# Nanobody substitutions against a bacterial SDR family oxidoreductase

The target is a bacterial NAD(P)-dependent oxidoreductase of the short-chain dehydrogenase/reductase (SDR) family, and the sequence may cover only part of the protein.

Target: MRFEGKLALVTGGRSGIGKAVADRLRDEGARVFTAQRGDDLDHESISADLADPDAPAQVVSRVIEAGGRLDVLVNNAGVCGRPASRR

Starting nanobody: QVQLVESGGGLVRTGGSLRLSCAASGSVLSKHLVKWYRQAPGLQREWIATITRRGKTSYASSVEGRFTGSRENEETVYLYLNNLEPEDTAVYYCEVFVKSDFRDYWGQGTQVTVSS

Predicted complex (target, then binder):
């Protein structure tokens, strides 16, 4: 599998585009964590308020504590909150 | 206080099968993701399986296709071990992180020994 033996973190991975990415990475052999506020019933997850400036480092530390590595980071959570860019 | 109890380990020959159980009182297992780990003598504890609240499963590559996790009732989670090999010899643990307590809970472990 393309991601066999890899560990991935998907921010905002419990729903929407993030979930599709998290599900695809898992299907390709990765151990996948998601990070967001609230429960992720379909993935290993870390509950975090990503508006907190300390949360990204804390989330990464908890992933490394649980899995011993972090190979892939998909930062999805901030994309949905941005204004549309100028064309 | 949450208590997890693993059971079902034992001595089995190569190619054999075992069913491990992780039990807890109350609704702890139905409300939380459950992970399985194992630890061989002198090695670090190794994650081997995750069973989510909705029953989705993920496996370490070393056990994928041979081990199957299952939620069969509200108080018990199973790990079916098939085609066992001597390298599978270890103490097997289930683990739950309980959000309301902000704590990891582990069972005492159940020994699996696979002879050639």
């Amino acid at each position: 599998m393309r991601f066999e033996g890899k560990l991935a973190l998907v921010t905002g991975g419990r729903s929407g585009i993030g979930k599709a990415v998290a599900d695809r990475l898992r299907d390709e052999g990765a151990r996948v964590f998601t990070a967001q506020r609230g429960d992720d019933l379909d993935h290993e997850s870390i509950s975090a308020d990503l508006a907190d400036p300390d949360a990204p480092a804390q989330v990464v530390s908890r992933v490394i504590e649980a899995g011993g590595r972090l190979d892939v980071l998909v930062n999805n959570a901030g994309v949905c909150g941005r204004p549309a860019s100028r064309r | 206080q949450v208590q997890l109890v693993e059971s079902g380990g034992g001595l089995v020959r190569t190619g054999g099968s075992l069913r491990l159980s992780c039990a807890a009182s109350g609704s702890v297992l139905s409300k939380h993701l459950v992970k399985w780990y194992r630890q061989a003598p002198g090695l670090q504890r190794e994650w081997i399986a995750t069973i989510t609240r909705r029953g989705k499963t993920s496996y370490a590559s070393s056990v994928e296709g041979r081990f199957t996790g299952s939620r069969e009732n509200e108080e018990t989670v199973y790990l079916y071990l098939n085609n066992l090999e001597p390298e599978d010899t270890a103490v097997y643990y289930c683990e739950v992180f309980v959000k309301s307590d902000f704590r990891d809970y582990w069972g005492q472990g159940t020994q699996v020994t696979v002879s050639s």

The site centers on the target's loop from D39 to H43 and the strand residues R31 and E44, a largely acidic surface with a positive charge beside it. The nanobody initially meets the loop mainly through CDR2, and E44 through CDR1. Numbering is sequential along each chain, without an antibody scheme, and residues belong to the binder unless marked as the target's.

All structures and outcomes here are computed predictions, and none has been confirmed by experiment. Each trial is compared with the incumbent, the highest-ranking design up to that point.

## Trial 1: T57Q

What happens when T57 in CDR2 becomes glutamine?

Result: The variant ranks lower. T57 only grazes target R26, and with the longer glutamine the binder cannot be placed reliably. So faint a contact does not explain the loss.

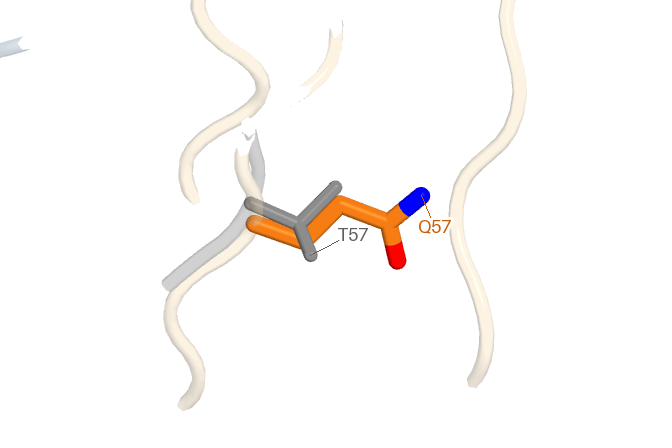
T57Q, with no target residue near enough to draw; close-ups show old side chains in gray, new ones in orange and target residues in blue. Throughout, dashed lines are the polar contacts of just the one model drawn; only those that persist from model to model count as bonds in the text.

## Trial 2: L33T, K56A, S58T

How does the binder fare with L33T in CDR1 plus K56A and S58T in CDR2?

Result: Predicted affinity is lower. In the incumbent, L33 rests against target E44, K56 lies against target D42, and S58 brushes target R26. Shortening the first two may remove useful contact, but the variant's position is uncertain and no single substitution can be blamed.

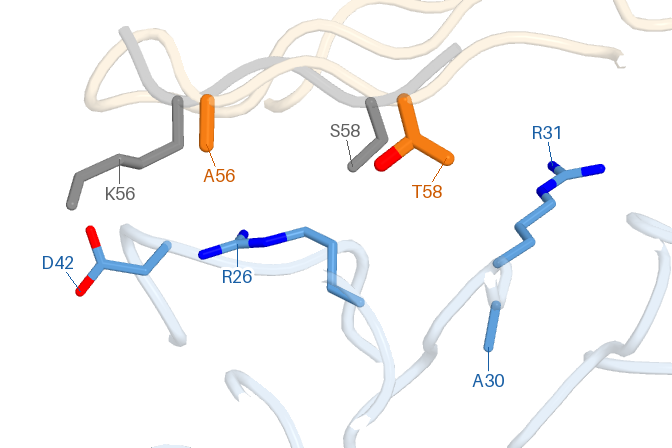
K56A and S58T with target R26, A30, R31 and D42.

## Trial 3: F102Y

What does adding a hydroxyl to F102 in CDR3 do?

Result: F102Y is expected to help, and the variant becomes the incumbent. Neither ring touches the target consistently, so the contacts leave this gain unexplained.

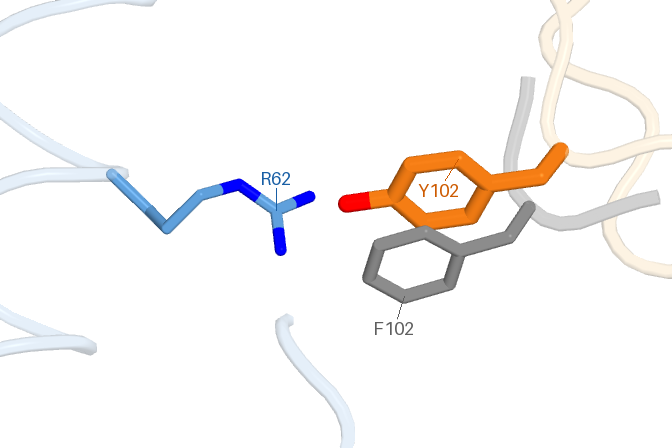
F102Y with target R62.

## Trial 4: L33F

How does phenylalanine compare with leucine at position 33?

Result: The variant is predicted to bind far more weakly. Leucine sits against target E44, whereas phenylalanine leaves no dependable binding arrangement. A large, rigid ring may not fit this space.

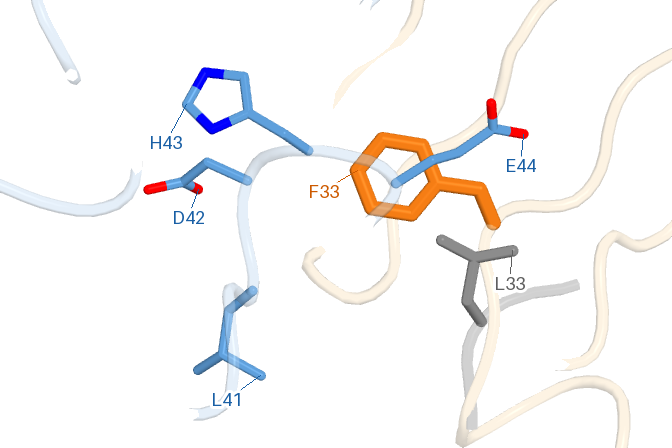
L33F with target L41, D42, H43 and E44.

## Trial 5: K35F, F97W, D104N

What follows from K35F in CDR1 together with F97W and D104N in CDR3?

Result: The design ranks far higher, and all three substitutions are carried forward. K35 forms a salt bridge with target E44 but also sits near the positive target R31. F35 instead lies against both, plausibly covering their aliphatic portions without repulsion. Where F97 and D104 make no lasting contact, W97 nestles against target F33, E44 and A66, and N104 hydrogen-bonds to the backbone of target A66.

The binder also shifts. Y37 gains a hydrogen bond to target R31 and L33 reaches target D42 and H43, while W47 leaves target R31 and T52 loses its bond to the backbone of target L41. This trial alone cannot divide the credit.

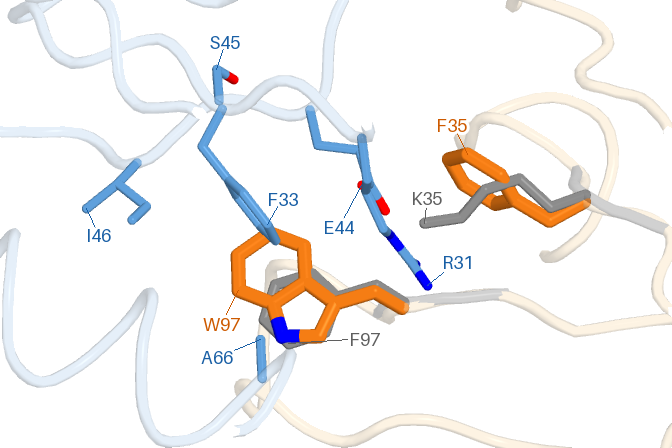
F97W and K35F with target R31, F33, E44 and A66, the old binder overlaid on the new pose.

## Trial 6: T52R, R54W, W97M

What is the effect of T52R and R54W in CDR2, combined with W97M?

Result: Predicted affinity is far lower, and the modelled complex is unreliable. In the incumbent, T52 touches target R26 and D42, R54 pairs with target D42, and W97 covers target F33, E44 and A66. Crowding at 52, the missing charge at 54 and the missing ring at 97 could each contribute.

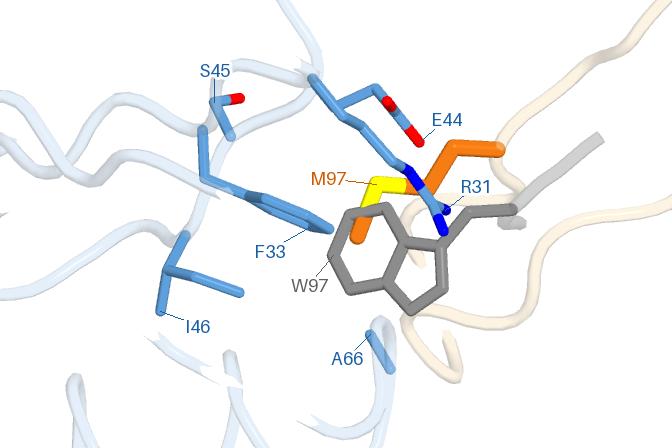
W97M with target R31, F33, E44 and A66.

## Trial 7: S58A, E95G

How does the design respond to S58A with E95G in CDR3?

Result: The pair is expected to hurt greatly. S58 hydrogen-bonds to target D27, and E95 forms a salt bridge with target R31. Alanine and glycine can supply neither interaction, which may be why no trustworthy pose emerges.

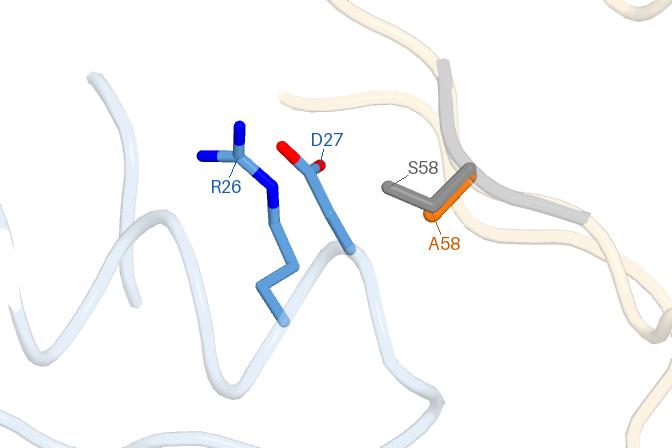
S58A with target R26 and D27, the variant overlaid on the earlier pose.

## Trial 8: L33R, R54K

What if position 33 takes arginine and position 54 takes lysine?

Result: This variant ranks far lower and has no well-defined placement. L33 fits against target D42, H43 and E44, a space that may be too tight for arginine despite the nearby acids. R54 lies along target L41 and pairs with target D42; lysine keeps the charge but lacks the broad guanidinium group. Either change could be responsible.

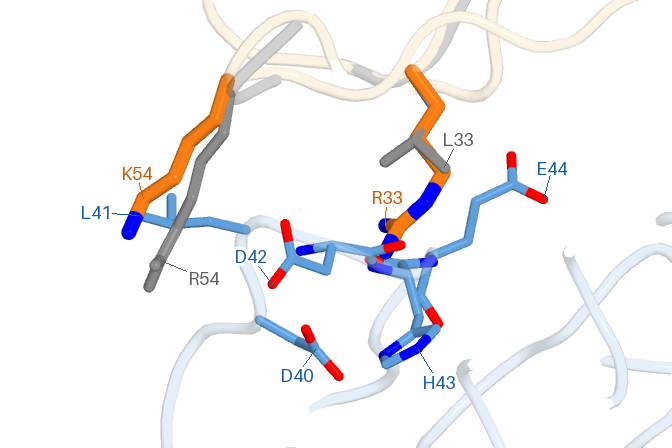
L33R and R54K with target residues D40 to E44, the variant overlaid on the earlier pose.

## Trial 9: R54K, S58Q

What does R54K do when paired with S58Q?

Result: Binding is predicted to be much weaker, with no credible docking arrangement. The substitutions alter both the R54 salt bridge to target D42 and the S58 hydrogen bond to target D27. Glutamine can donate hydrogen bonds but may be too long here. Neither effect is isolated.

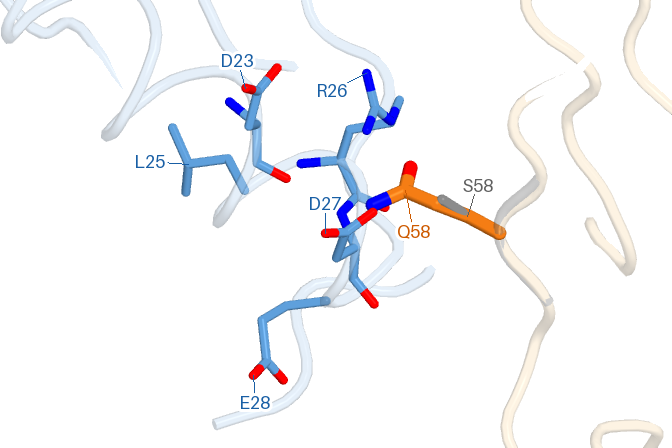
S58Q with target D23, R26, D27 and E28, the variant overlaid on the earlier pose.

## Trial 10: T52Y, K56H, W97Y

How do T52Y, K56H and W97Y perform together?

Result: They rank far below the incumbent, and the binder's position becomes uncertain. Tyrosine adds bulk where T52 meets target R26 and D42. Histidine, mostly neutral, is a poor replacement for the K56 salt bridge to target D42, although it could ease repulsion from target K19. Y97 offers a smaller ring to the patch around target F33. Any of these might matter.

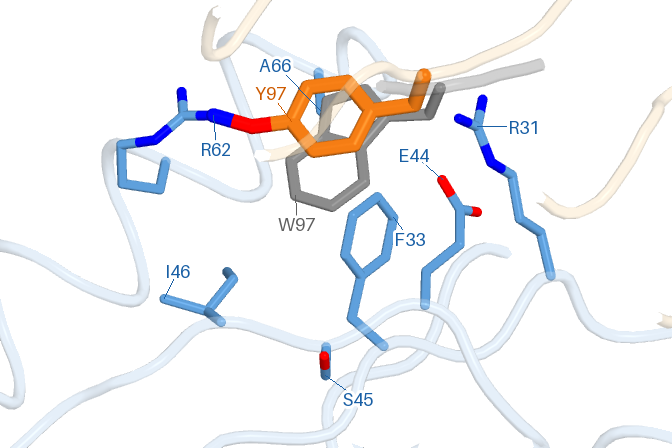
W97Y with target R31, F33, E44, R62 and A66.

## Trial 11: F35R, R53Y, W97R

What comes of arginines at 35 and 97, with tyrosine at 53 in CDR2?

Result: Predicted affinity falls sharply, and the pose shifts. R35 trades the phenylalanine's contacts for a salt bridge to target E44 and an unfavorable approach to target R31. R97 gives up the tryptophan's contacts and sits near another positive residue, target R62. Y53 still touches target L41 but lacks the R53 salt bridge to target D39. Repulsion and lost contact probably combine.

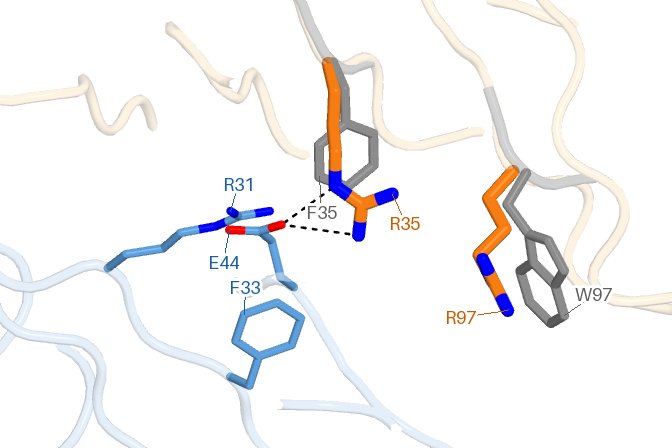
W97R and F35R with target R31, F33 and E44, the old binder overlaid on the new pose.

## Trial 12: W97D

What happens with aspartate at 97 as the only change?

Result: W97D is expected to hurt severely. Aspartate makes no consistent contact in place of those with target F33, E44 and A66, and both F35 and E95 lose their hold on target R31. The large ring appears to support neighboring interactions as well as its own, in keeping with the other replacements at 97.

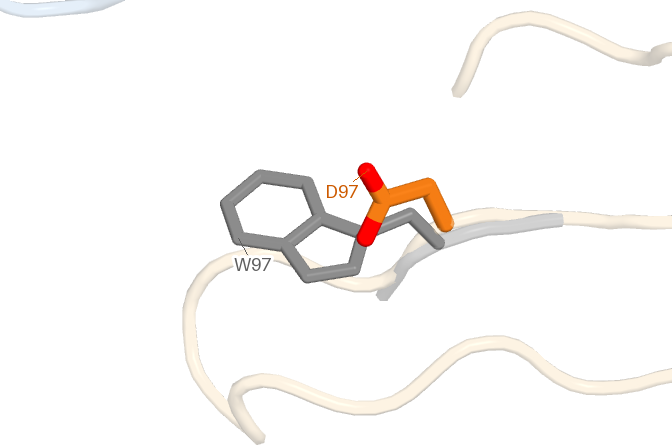
W97D, the old binder overlaid on the new pose, with no target residue near enough to draw.

## Trial 13: S58T

What difference does one extra methyl group at position 58 make?

Result: S58T ranks far lower. Threonine retains a hydroxyl like the one serine offers target D27, yet the complex is no longer modelled with confidence. Together with the alanine and glutamine variants, this suggests a preference for a small, unbranched hydrogen-bond donor.

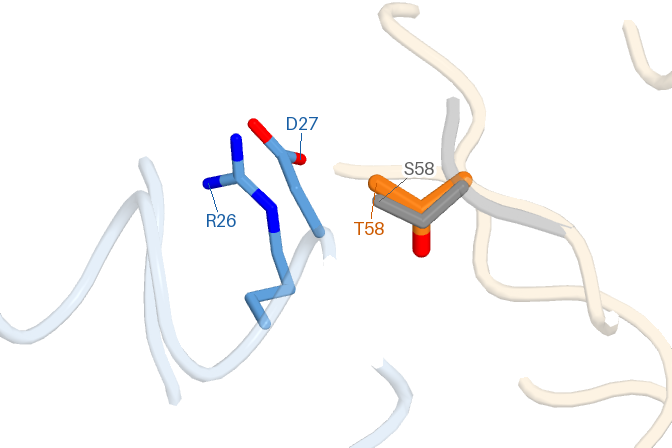
S58T with target R26 and D27, the variant overlaid on the earlier pose.

## Trial 14: F35K

What if position 35 alone returns to lysine?

Result: The variant is predicted to bind much more weakly. Lysine regains its salt bridge to target E44, along with its proximity to target R31. The binder shifts, returning W47 to target R31 and pulling L33 away from target D42 and H43. This reversal shows that F35 matters to the predicted gain in trial 5.

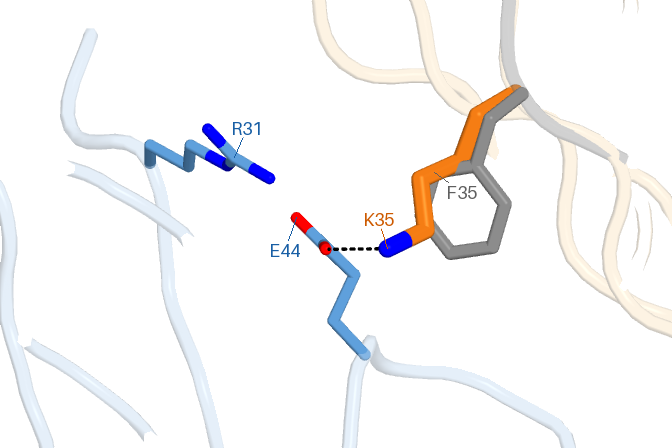
F35K with target R31 and E44, the old binder overlaid on the new pose.

## Trial 15: L33V, R103K

How does L33V fare alongside R103K in CDR3?

Result: Predicted affinity is higher, making this the new incumbent. V33 keeps the contact with target E44 but gives up target D42 and H43, while neither residue at 103 engages the target steadily. W97 now also reaches target I46, and K56 exchanges one positive neighbor, target K19, for another, target R26. A smaller residue at 33 may let the binder settle more comfortably, but neither substitution is tested alone.

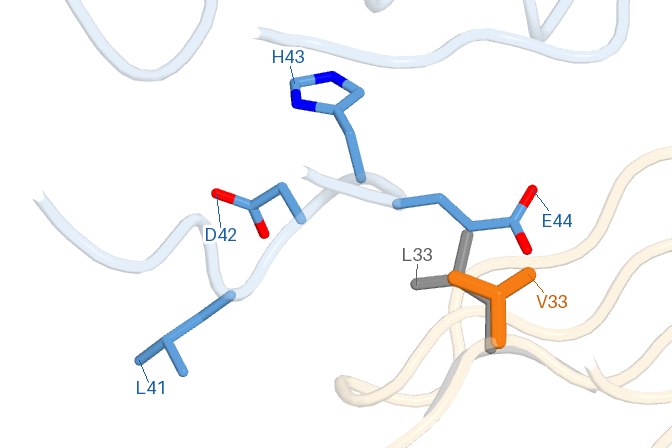
L33V with target L41, D42, H43 and E44.

## Trial 16: F35N

How does a neutral, polar asparagine compare with F35?

Result: It ranks far lower. N35 hydrogen-bonds to target R31 and E44, the same residues the ring lies against. Since asparagine brings no charge repulsion, the loss suggests that the ring's broad nonpolar surface is valuable in itself.

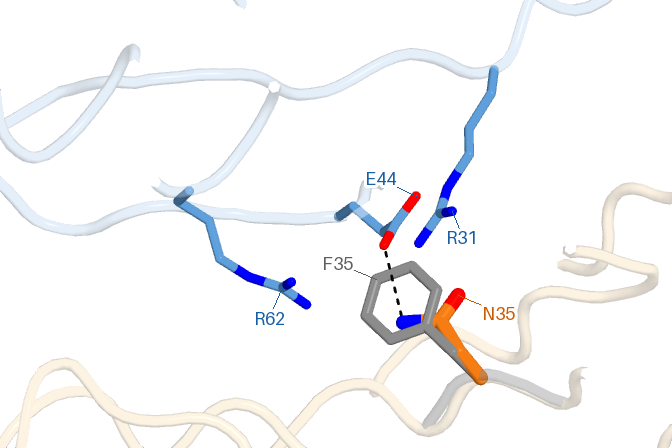
F35N with target R31, E44 and R62.

## Trial 17: R53N, E95Y

What is the outcome of combining R53N with E95Y?

Result: Much weaker binding is predicted. N53 touches target L41 and forms a backbone hydrogen bond with it, but the salt bridge to target D39 is gone. Y95 replaces the salt bridge to target R31 with a hydrogen bond and close contact, while Y37 loses its own bond to that residue. Neutral contacts seem not to compensate for the lost charge pairs.

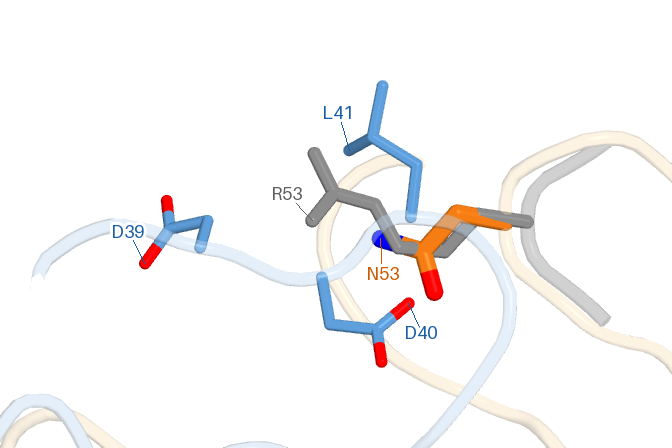
R53N with target D39, D40 and L41.

## Trial 18: F35I, R53V, Y102P

How do F35I, R53V and Y102P act together?

Result: The combination is expected to hurt substantially. I35 touches target R31 but no longer target E44. V53 stays beside target L41 without a charge for target D39. Y102 rests against target R62 in this incumbent, and proline only skims it. Each substitution gives up something, so the cause may be shared.

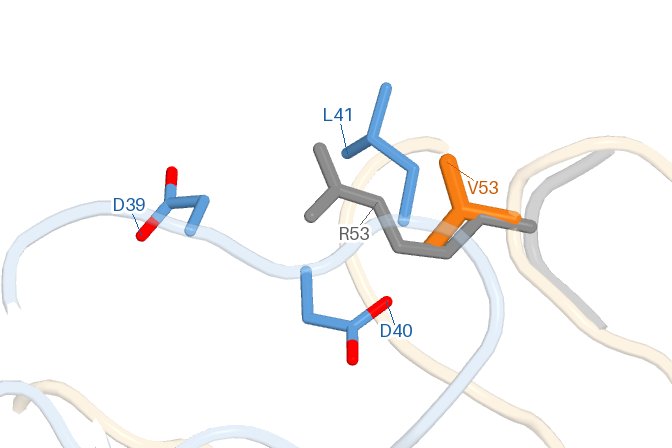
R53V with target D39, D40 and L41.

## Trial 19: F35K

What does lysine at 35 do now that V33 and K103 are present?

Result: The variant again ranks far lower. K35 touches target E44 without a salt bridge and loses the ring's contact with target R31. The binder shifts, moving W47 from target E4 and G29 to target R31. No clash of charges is evident this time, which points to the missing ring as the likelier cause.

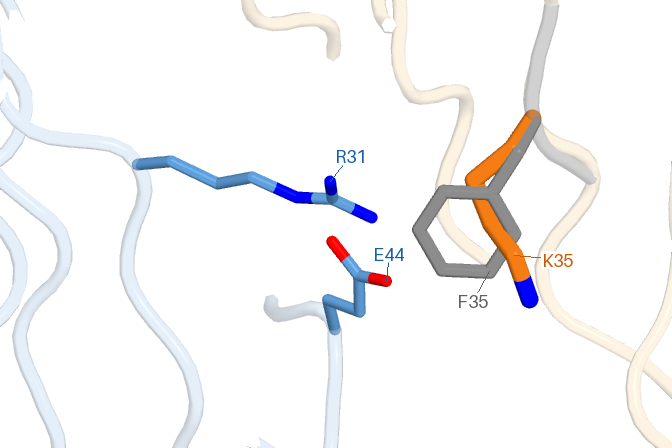
F35K with target R31 and E44, the old binder overlaid on the new pose.

## The final design and the target's preferences

The best design comes from trial 15 and carries L33V, K35F, F97W, F102Y, R103K and D104N. It ranks far higher than the start, and its interface is predicted with confidence.

Final nanobody: QVQLVESGGGLVRTGGSLRLSCAASGSVLSKHVVFWYRQAPGLQREWIATITRRGKTSYASSVEGRFTGSRENEETVYLYLNNLEPEDTAVYYCEVWVKSDYKNYWGQGTQVTVSS

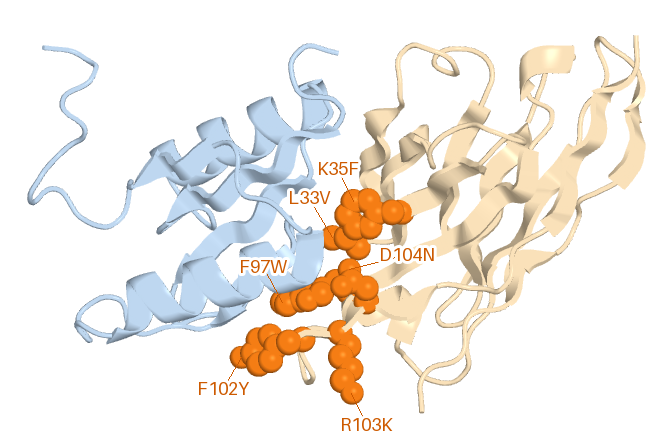
The final complex, with the target in pale blue, the binder in pale orange and side chains that differ from the start as orange spheres.

The predictions favor an aromatic center: phenylalanine at 35 across target R31 and E44, and tryptophan at 97 against target F33, E44, S45, I46 and A66. Y102 and N104 extend the contact to target R62 and A66.

Around that center they favor complementary charges, although the evidence comes from modelled contacts and combined substitutions. R53 and K99 pair with target D39, R54 with target D42, K56 with target D27, and E95 with target R31, which Y37 also hydrogen-bonds.

Position 33 appears to suit a modest aliphatic side chain, and position 52 fares best with its small threonine. Serine is favored at 58, though its bond to target D27 is not among the final contacts.

The predictions argue against bulk at 33, branching at 58, removing the paired charges, and replacing either central ring with a charged or small polar side chain, even one that makes a salt bridge or hydrogen bonds of its own.